# Binding around a helix-end arginine of acetolactate synthase

An arginine at the end of a helix marks this site on acetolactate synthase from Edaphobacter. The starting design, a helical minibinder of 91 residues, meets it with a tryptophan, a phenylalanine and an aspartate, while a binder lysine reaches the target backbone nearby.

Target sequence: MVWTYRITAVARPRLVMRLAQVYDQHLLEIDRMSIVRERDVTAVRIEVQCDEYLAHRIHAKLYRLTDIAHVELSNAQEGIVSEGDIPSPNAPSQFDPMTPQP

Starting binder: MSALEELESALEELKELMGVYDDYLLKIFKKIAELAKKDLEKGKESFLRFMEKWEEFALKKAPPKVRETVREDFEEDMEIVEEIFDKVASQ

Predicted structure:
Amino acid sequence: MVWTYRITAVARPRLVMRLAQVYDQHLLEIDRMSIVRERDVTAVRIEVQCDEYLAHRIHAKLYRLTDIAHVELSNAQEGIVSEGDIPSPNAPSQFDPMTPQP
Amino acid sequence: MSALEELESALEELKELMGVYDDYLLKIFKKIAELAKKDLEKGKESFLRFMEKWEEFALKKAPPKVRETVREDFEEDMEIVEEIFDKVASQ
Repeated sequence: MVWTYRITAVARPRLVMRLAQVYDQHLLEIDRMSIVRERDVTAVRIEVQCDEYLAHRIHAKLYRLTDIAHVELSNAQEGIVSEGDIPSPNAPSQFDPMTPQP
Repeated sequence: MSALEELESALEELKELMGVYDDYLLKIFKKIAELAKKDLEKGKESFLRFMEKWEEFALKKAPPKVRETVREDFEEDMEIVEEIFDKVASQ
């Protein structure tokens, strides 16, 4: 299963190193990581492959870090298993800046 | 392996298990680890109090849906701390 962590953290030195240590402790390889820094906060997205039990345990362990403000965990695989099971927007162009709003 | 060497090895493994990665938390952990080498029972009590404060900090940040898992994760670690210190004390 593929899990995505969307992390909002206080901008402090060595944040990325500390995040990587959490996953390394559980012998998980990070498949994808992206980092966006804005003023006083850093947003980090991490993708890993693991079972659901471990994903939730890591979710909780991330809150042990003093720089972490918020973590959202999602399972992308639930949305990929069947397109019929995924709620689809009726108008995928809604809120597109190229499309006039009513 | 001597009791002191066993304690030192267990403390290093405990640091990894608990996820003591923040510089602030690591500083506190190291102070308590040194106390434990000199006075095992006071070290044990200090580790458990440290973990309770760390748990409180984590729970204040965690959203409701995650809080029970945070609590369970800390409680498991506290049980491991108890077992490690009790094992060393029995030597």

All structures and changes in binding described here come from computation, not measurement. The arginine is target Arg64, with target Tyr63 to one side and Thr66 in the loop beyond. Each design is compared with the parent sequence, the best binder so far, and its replacements are carried forward only if it improves on that parent.

## The helix end and the adjoining loop

In p.Trp54Tyr/p.Phe57Trp/p.Asp73Ser, the outgoing tryptophan lies against target Arg64, the phenylalanine rests on Thr66, and the aspartate pairs with Arg57. Predicted affinity, set against the parent sequence, comes out about even. Binder Tyr54 preserves the tryptophan's contacts, Trp57 adds target Phe95, and Ser73 hydrogen-bonds to target Arg64. The pose shifts, and backbone bonds lost from the binder's first helix may offset these gains.

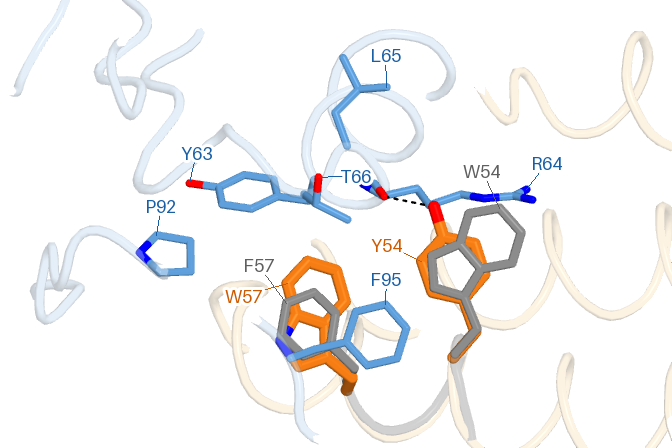
The p.Phe57Trp and p.Trp54Tyr replacements, with old side chains gray, new ones orange, and target residues including Arg64, Thr66 and Phe95 blue. Dashes in these pictures mark polar contacts in a single prediction; the text counts only contacts that most of the models share.

The binder is changed by p.Met18Arg/p.Val70Ile, where the methionine's backbone bonds to target Arg64 and the valine touches target Ala60. No net effect on binding is predicted. In a shifted pose, the isoleucine still meets Ala60, while the new arginine bonds through its backbone to target Lys61 and sits near the like charge of target Arg57.

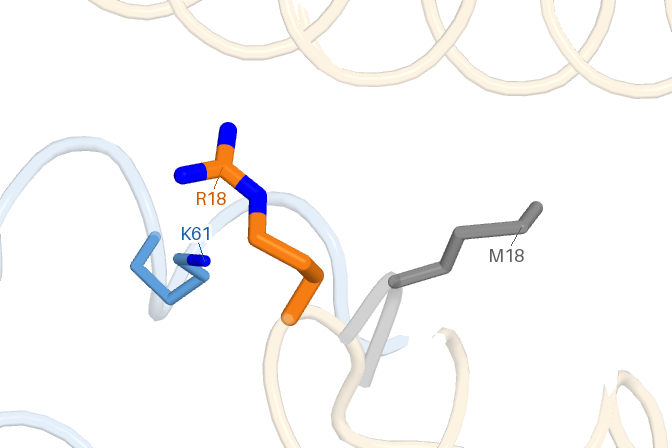
The p.Met18Arg replacement beside target Lys61, with the old binder laid onto the new pose.

The design p.Lys61His/p.Phe74Leu alters a lysine that hydrogen-bonds to the backbone of target Tyr63, Leu65 and Ile68, and a ring lying against target Arg64. The predicted binding verdict is unfavorable. Both new residues still touch the target, but the lysine's bonds disappear and the pose moves. Histidine is probably too short to cap the helix end, though the leucine may also contribute.

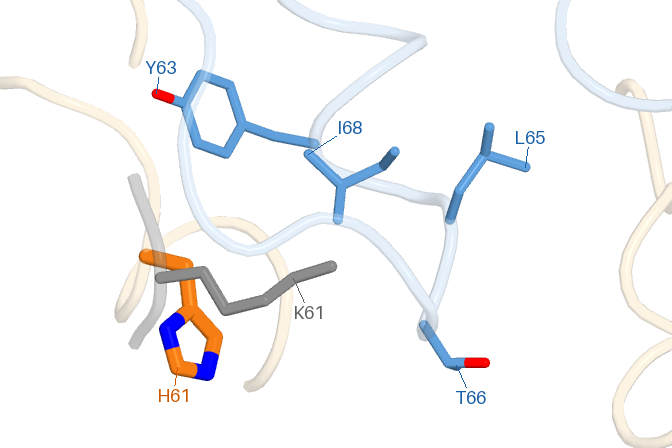
The p.Lys61His replacement near target Tyr63, Leu65 and Ile68.

Binder Asp22 pairs with target Arg18 and hydrogen-bonds to Thr66, while binder Ala62 touches target Tyr63. Bearing p.Asp22Leu/p.Ala62Ile, the binder is expected to bind far less strongly. The leucine merely rests on Thr66, and the isoleucine meets target Pro87 in a displaced pose. Lost polar bonds and added bulk beside Tyr63 are both plausible causes.

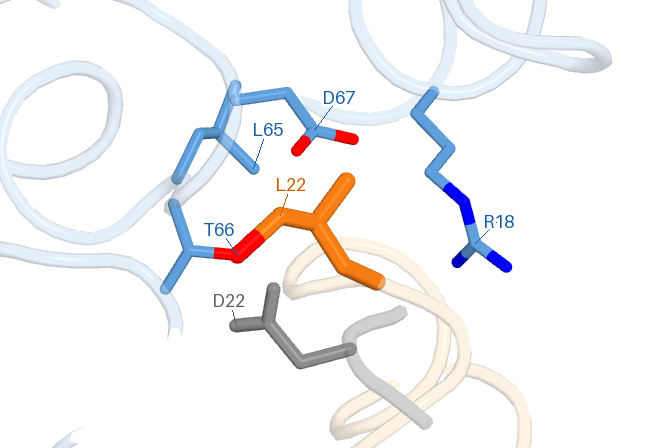
The p.Asp22Leu replacement near target Arg18, Thr66 and Asp67.

With p.Leu25Ser/p.Ala58Gly, the binder gives up a leucine against target Thr66 and an alanine grazing Tyr63 and Arg64. Its computed affinity falls behind that of the parent sequence. The serine finds no stable partner, and binder Asp22 loses its salt bridge to target Arg18. Reduced packing may be responsible, as may a glycine loosening the third helix.

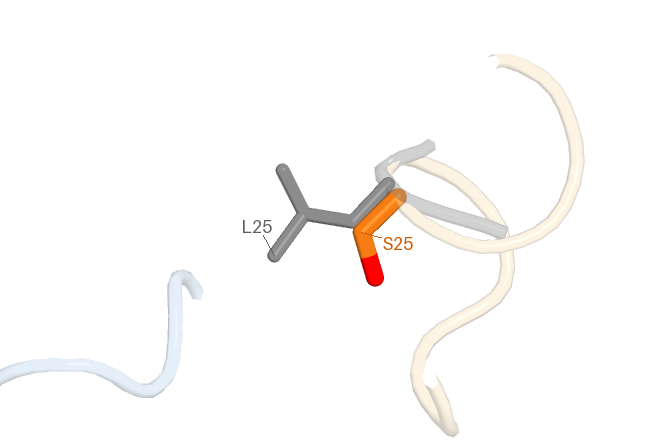
The p.Leu25Ser replacement, with no target residue close enough to draw.

## The basic face of the target helix

The replacements p.Glu16Thr/p.Asp77Gln affect a backbone bond to target Gln25 and a salt bridge to target Arg64, respectively. What follows for modelled binding is no net change. The threonine keeps the backbone bond and the glutamine hydrogen-bonds to Arg64, suggesting that a neutral polar partner can serve here.

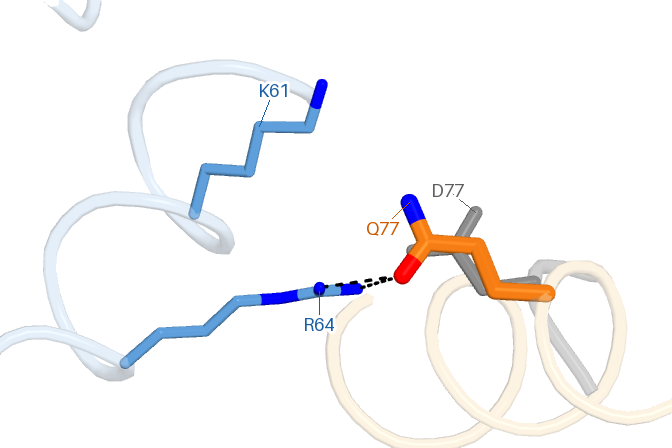
The p.Asp77Gln replacement beside target Lys61 and Arg64.

In p.Met18Val/p.Thr69Gln/p.Asp73His, the old residues contact target Arg64, Ala60 and Arg57, respectively. The computed verdict on binding is neutral. The valine retains the backbone bond to Arg64, the glutamine reaches target His56, and the histidine packs against and hydrogen-bonds to Arg57, perhaps compensating for the lost salt bridge.

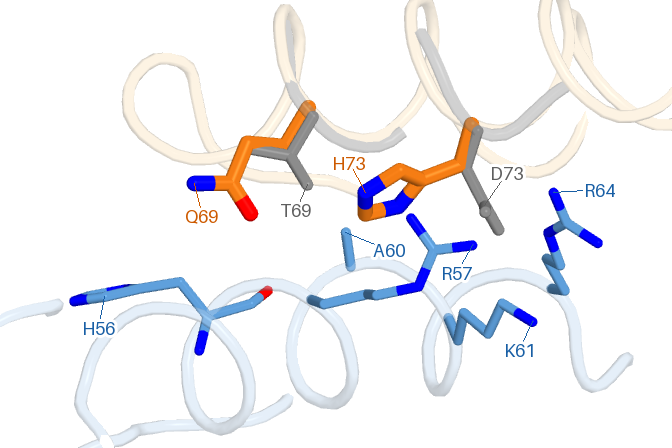
The p.Asp73His and p.Thr69Gln replacements near target His56, Arg57 and Ala60.

Binder Phe57 and Val70 rest on target Thr66 and Ala60, whereas binder Lys65 has no lasting contact. Bearing p.Phe57Met/p.Lys65Thr/p.Val70Arg, the binder is predicted to bind far more weakly. Its placement is too uncertain for contacts to explain the result, although an arginine would seem ill suited to a small nonpolar patch among basic residues.

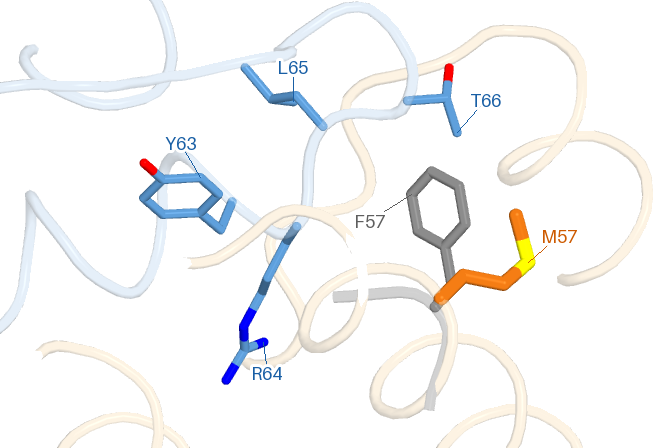
The p.Phe57Met replacement laid onto the earlier pose, near target Tyr63, Arg64 and Thr66.

## The binder's loops and their neighbors

The design p.Gly19Leu/p.Tyr24Glu/p.Val70Ile replaces a loop glycine grazing target Gln25, a tyrosine without a steady partner, and the valine on target Ala60. Its predicted affinity comes out ahead, and all three replacements enter the parent sequence. In a shifted pose, the leucine packs against target Gln25 and Lys61, the isoleucine spans Ala60 and Tyr63, and the glutamate brushes Arg12 and Thr66. Added nonpolar packing plausibly outweighs the loss of binder Asp22's salt bridge to target Arg18, but no single replacement can be credited.

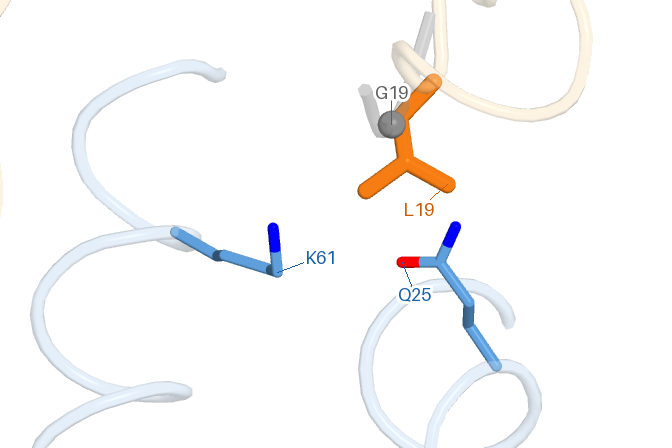
The p.Gly19Leu replacement beside target Gln25 and Lys61.

The binder is next changed by p.Asp22Asn/p.Asp23Trp. The first aspartate bonds to target Thr66 near the like charge of Asp67, and the second pairs with target Arg14. Predicted binding is essentially unaffected. The asparagine hydrogen-bonds to both Thr66 and Asp67, while the tryptophan finds no firm contact, so relieved repulsion may balance a lost salt bridge.

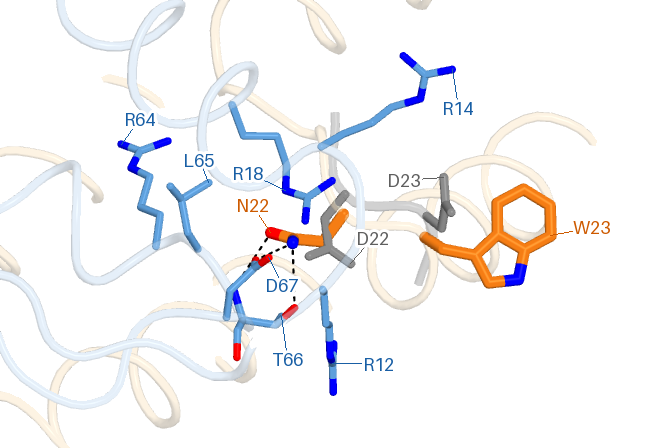
The p.Asp22Asn/p.Asp23Trp replacements near target Arg14, Thr66 and Asp67.

For p.Ala62Met/p.Val66Leu, which enlarges an alanine on target Tyr63 and a valine on target His59 and Ala60, the modelled binding verdict is unfavorable. Both new side chains touch Tyr63, but binder Ala58 and Ile70 lose their hold on it. The larger residues may crowd their neighbors away from the ring.

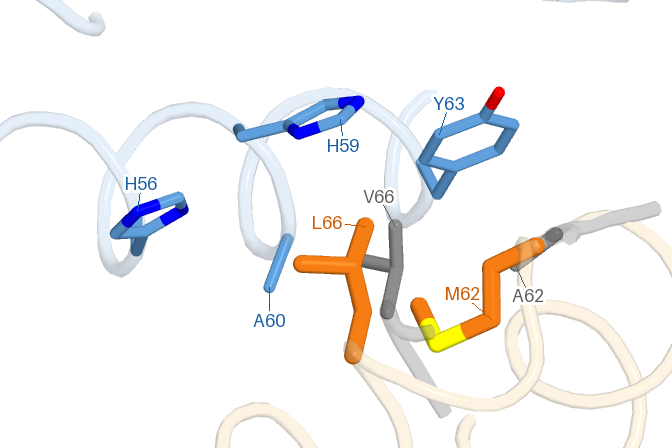
The p.Ala62Met/p.Val66Leu replacements near target His59, Ala60 and Tyr63.

Binder Glu16 now skims target Gln25, binder Leu19 covers target Gln25 and Lys61, and binder Ala62 meets target Tyr63. Carrying p.Glu16Asp/p.Leu19Pro/p.Ala62Gly, the binder is expected to bind less strongly. The aspartate remains marginal, the proline turns to target Leu65, and the glycine scarcely reaches Tyr63. A reshaped loop and thinner packing on that tyrosine could each matter.

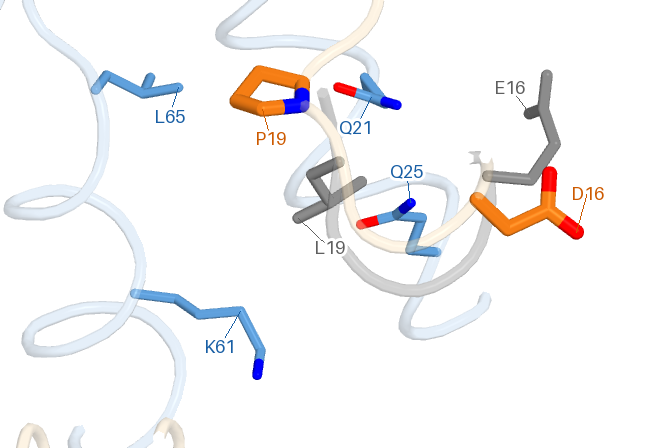
The p.Leu19Pro and p.Glu16Asp replacements near target Gln25, Lys61 and Leu65.

In p.Asp23Glu/p.Leu25Phe, the aspartate paired with target Arg14 and the leucine on target Thr66 both grow. Computed affinity comes out roughly level with the parent sequence. The glutamate drops the salt bridge and the phenylalanine stays on Thr66, suggesting that the bridge is dispensable and that a ring fits here.

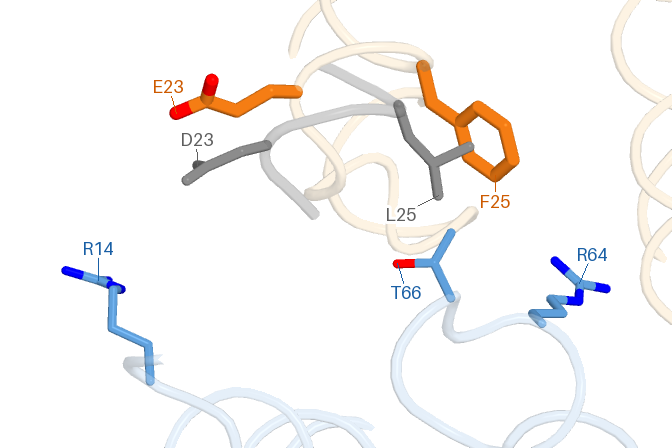
The p.Asp23Glu/p.Leu25Phe replacements near target Arg14, Arg64 and Thr66.

## The helix cap and the rim of the site

The change p.Leu19Gly/p.Lys61Trp removes the leucine on target Gln25 and Lys61, along with the binder lysine that caps the target helix. What follows is a large predicted impairment of binding. The glycine hardly reaches Gln25, and the tryptophan lies against target Tyr63 and Ile86 without the backbone bonds. Either loss could contribute.

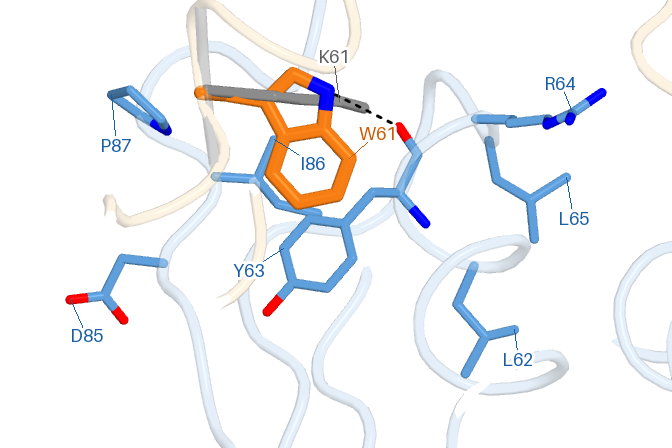
The p.Lys61Trp replacement near target Tyr63, Leu65 and Ile86.

The design p.Leu17Ala/p.Lys61Arg alters the same capping lysine and a leucine whose backbone bonds to target Gln25. The predicted binding verdict is neutral. The alanine only grazes Gln25, but the arginine reproduces the bonds to the backbone of target Tyr63, Leu65 and Ile68, probably because it too is a long, positive hydrogen-bond donor.

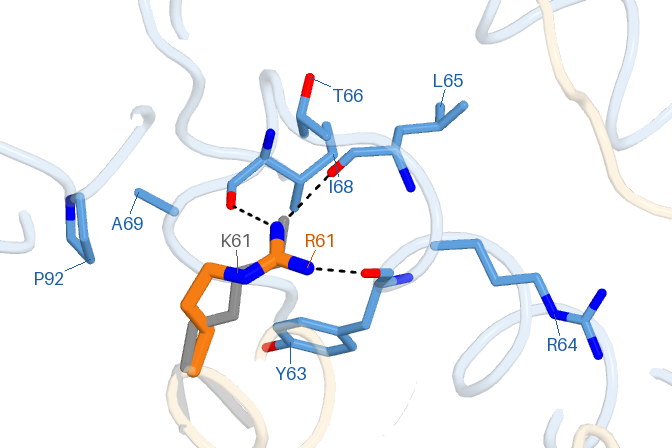
The p.Lys61Arg replacement near target Tyr63, Leu65 and Ile68, with the old binder laid onto the new pose.

Binder Leu19 lies across target Gln25 and Lys61, and binder Glu24 brushes target Arg12 and Thr66. Bearing p.Leu19Tyr/p.Glu24Pro, the binder has about the same modelled binding strength. The tyrosine lightly touches target Val22, Gln25, Lys61 and Arg64, and the proline stays peripheral. The contacts do not explain why this looser packing is tolerated.

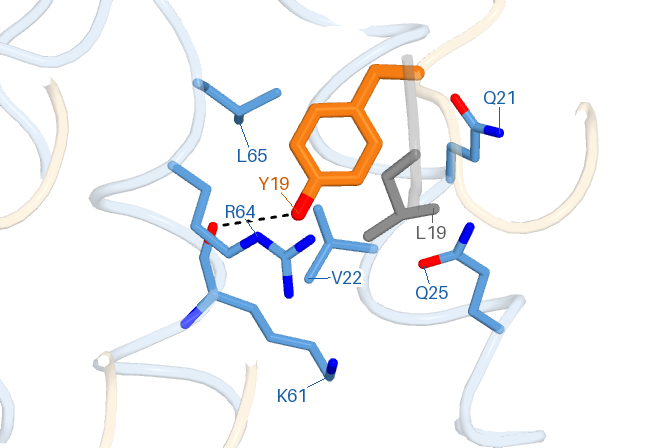
The p.Leu19Tyr replacement near target Val22, Gln25, Lys61 and Arg64.

In p.Tyr21Ser/p.Phe47Leu, the tyrosine rests on target Arg18 and Gln21, while the phenylalanine has no persistent target contact. Predicted affinity comes out ahead of the parent sequence, and both replacements are kept. The serine still touches Arg18 and the leucine gains no partner, while binder Asp22 and Thr69 settle against target Arg18 and Arg57, respectively. Smaller side chains may let the binder seat better, though their effects cannot be separated.

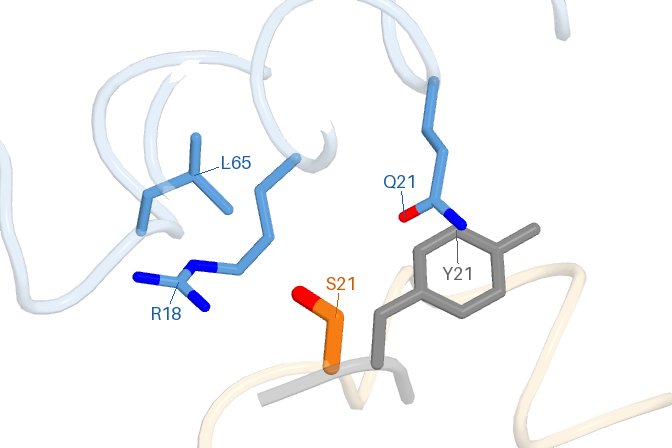
The p.Tyr21Ser replacement near target Arg18, Gln21 and Leu65.

The binder is changed by p.Lys61Arg/p.Asp73Ser, at the capping lysine and at an aspartate now paired with target Arg57, Lys61 and Arg64. The predicted result is enhanced binding, and both replacements join the parent sequence. The arginine maintains the cap, and the serine hydrogen-bonds to Arg64. With salt bridges lost, the contacts do not readily explain the gain. Each replacement also appears in an earlier neutral design, so context probably matters.

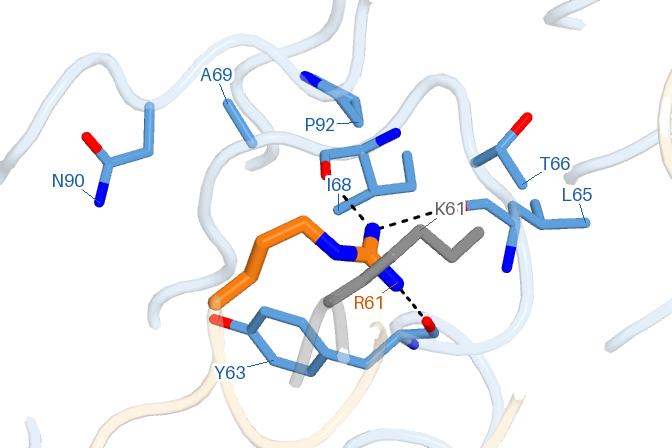
The p.Lys61Arg replacement among target Tyr63, Leu65, Thr66 and Ile68.

For p.Ser21Asp/p.Lys31Thr/p.Phe57Lys, the outgoing serine touches target Arg18, the lysine Pro100, and the phenylalanine Thr66 and Phe95. The computed binding verdict is strongly unfavorable. The aspartate gains a salt bridge to target Arg14, but binder Thr31 and Lys57 lose steady contact and the pose shifts. Trading a packed ring for a charge is a likely cost, though it is not tested alone.

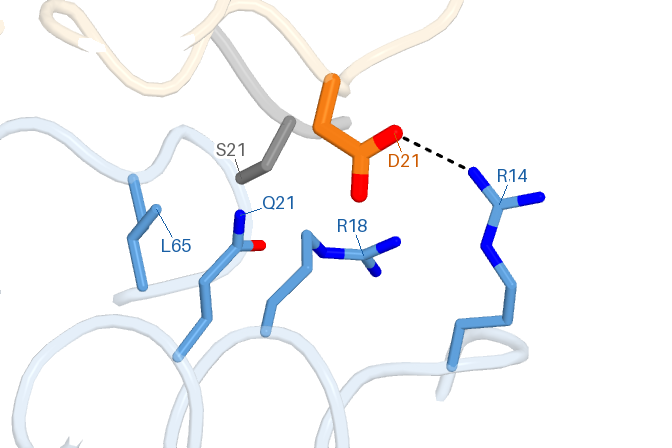
The p.Ser21Asp replacement near target Arg14, Arg18 and Gln21.

## The whole interface

The best design carries p.Gly19Leu/p.Tyr21Ser/p.Tyr24Glu/p.Phe47Leu/p.Lys61Arg/p.Val70Ile/p.Asp73Ser. It is predicted to bind far better than the starting binder, with a confidently modelled interface.

Its sequence: MSALEELESALEELKELMLVSDDELLKIFKKIAELAKKDLEKGKESLLRFMEKWEEFALKRAPPKVRETIRESFEEDMEIVEEIFDKVASQ

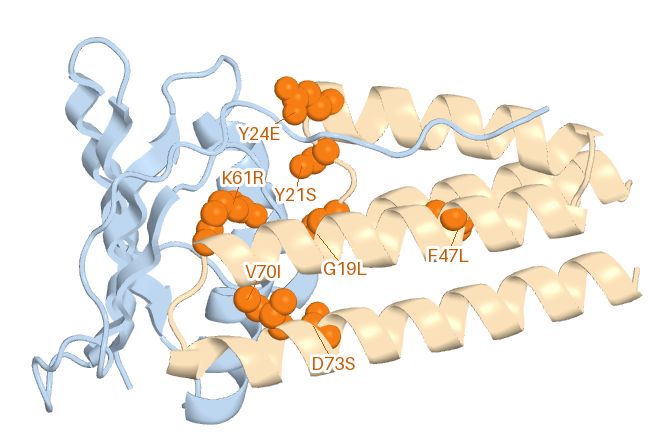
The whole complex, with the target pale blue, the binder pale orange, and side chains that differ from the start as orange spheres.

The predictions favor a long, positive donor, lysine or arginine, at binder position 61 to meet the backbone of target Tyr63, Leu65 and Ile68. Around target Arg64, they favor aromatic residues at binder positions 54 and 74 and polar partners at 73 and 77, which need not both be charged. Target Thr66 is best served by aspartate or asparagine at binder position 22 and hydrophobic side chains at 25 and 57, which in the best design also meet Phe95 in the target's tail.

Toward the edges, the favored binder has Leu19 against target Val22, Gln25 and Lys61, a small Ser21 beside target Arg18, and compact packing from Ala58, Ala62, Val66 and Ile70 around target Tyr63. Because the replacements come in groups, individual assignments remain inferences. The predictions argue against histidine or tryptophan at binder position 61, leucine at 22, bulky residues at 62, charges at 57 or 70, and trimming packed side chains to glycine.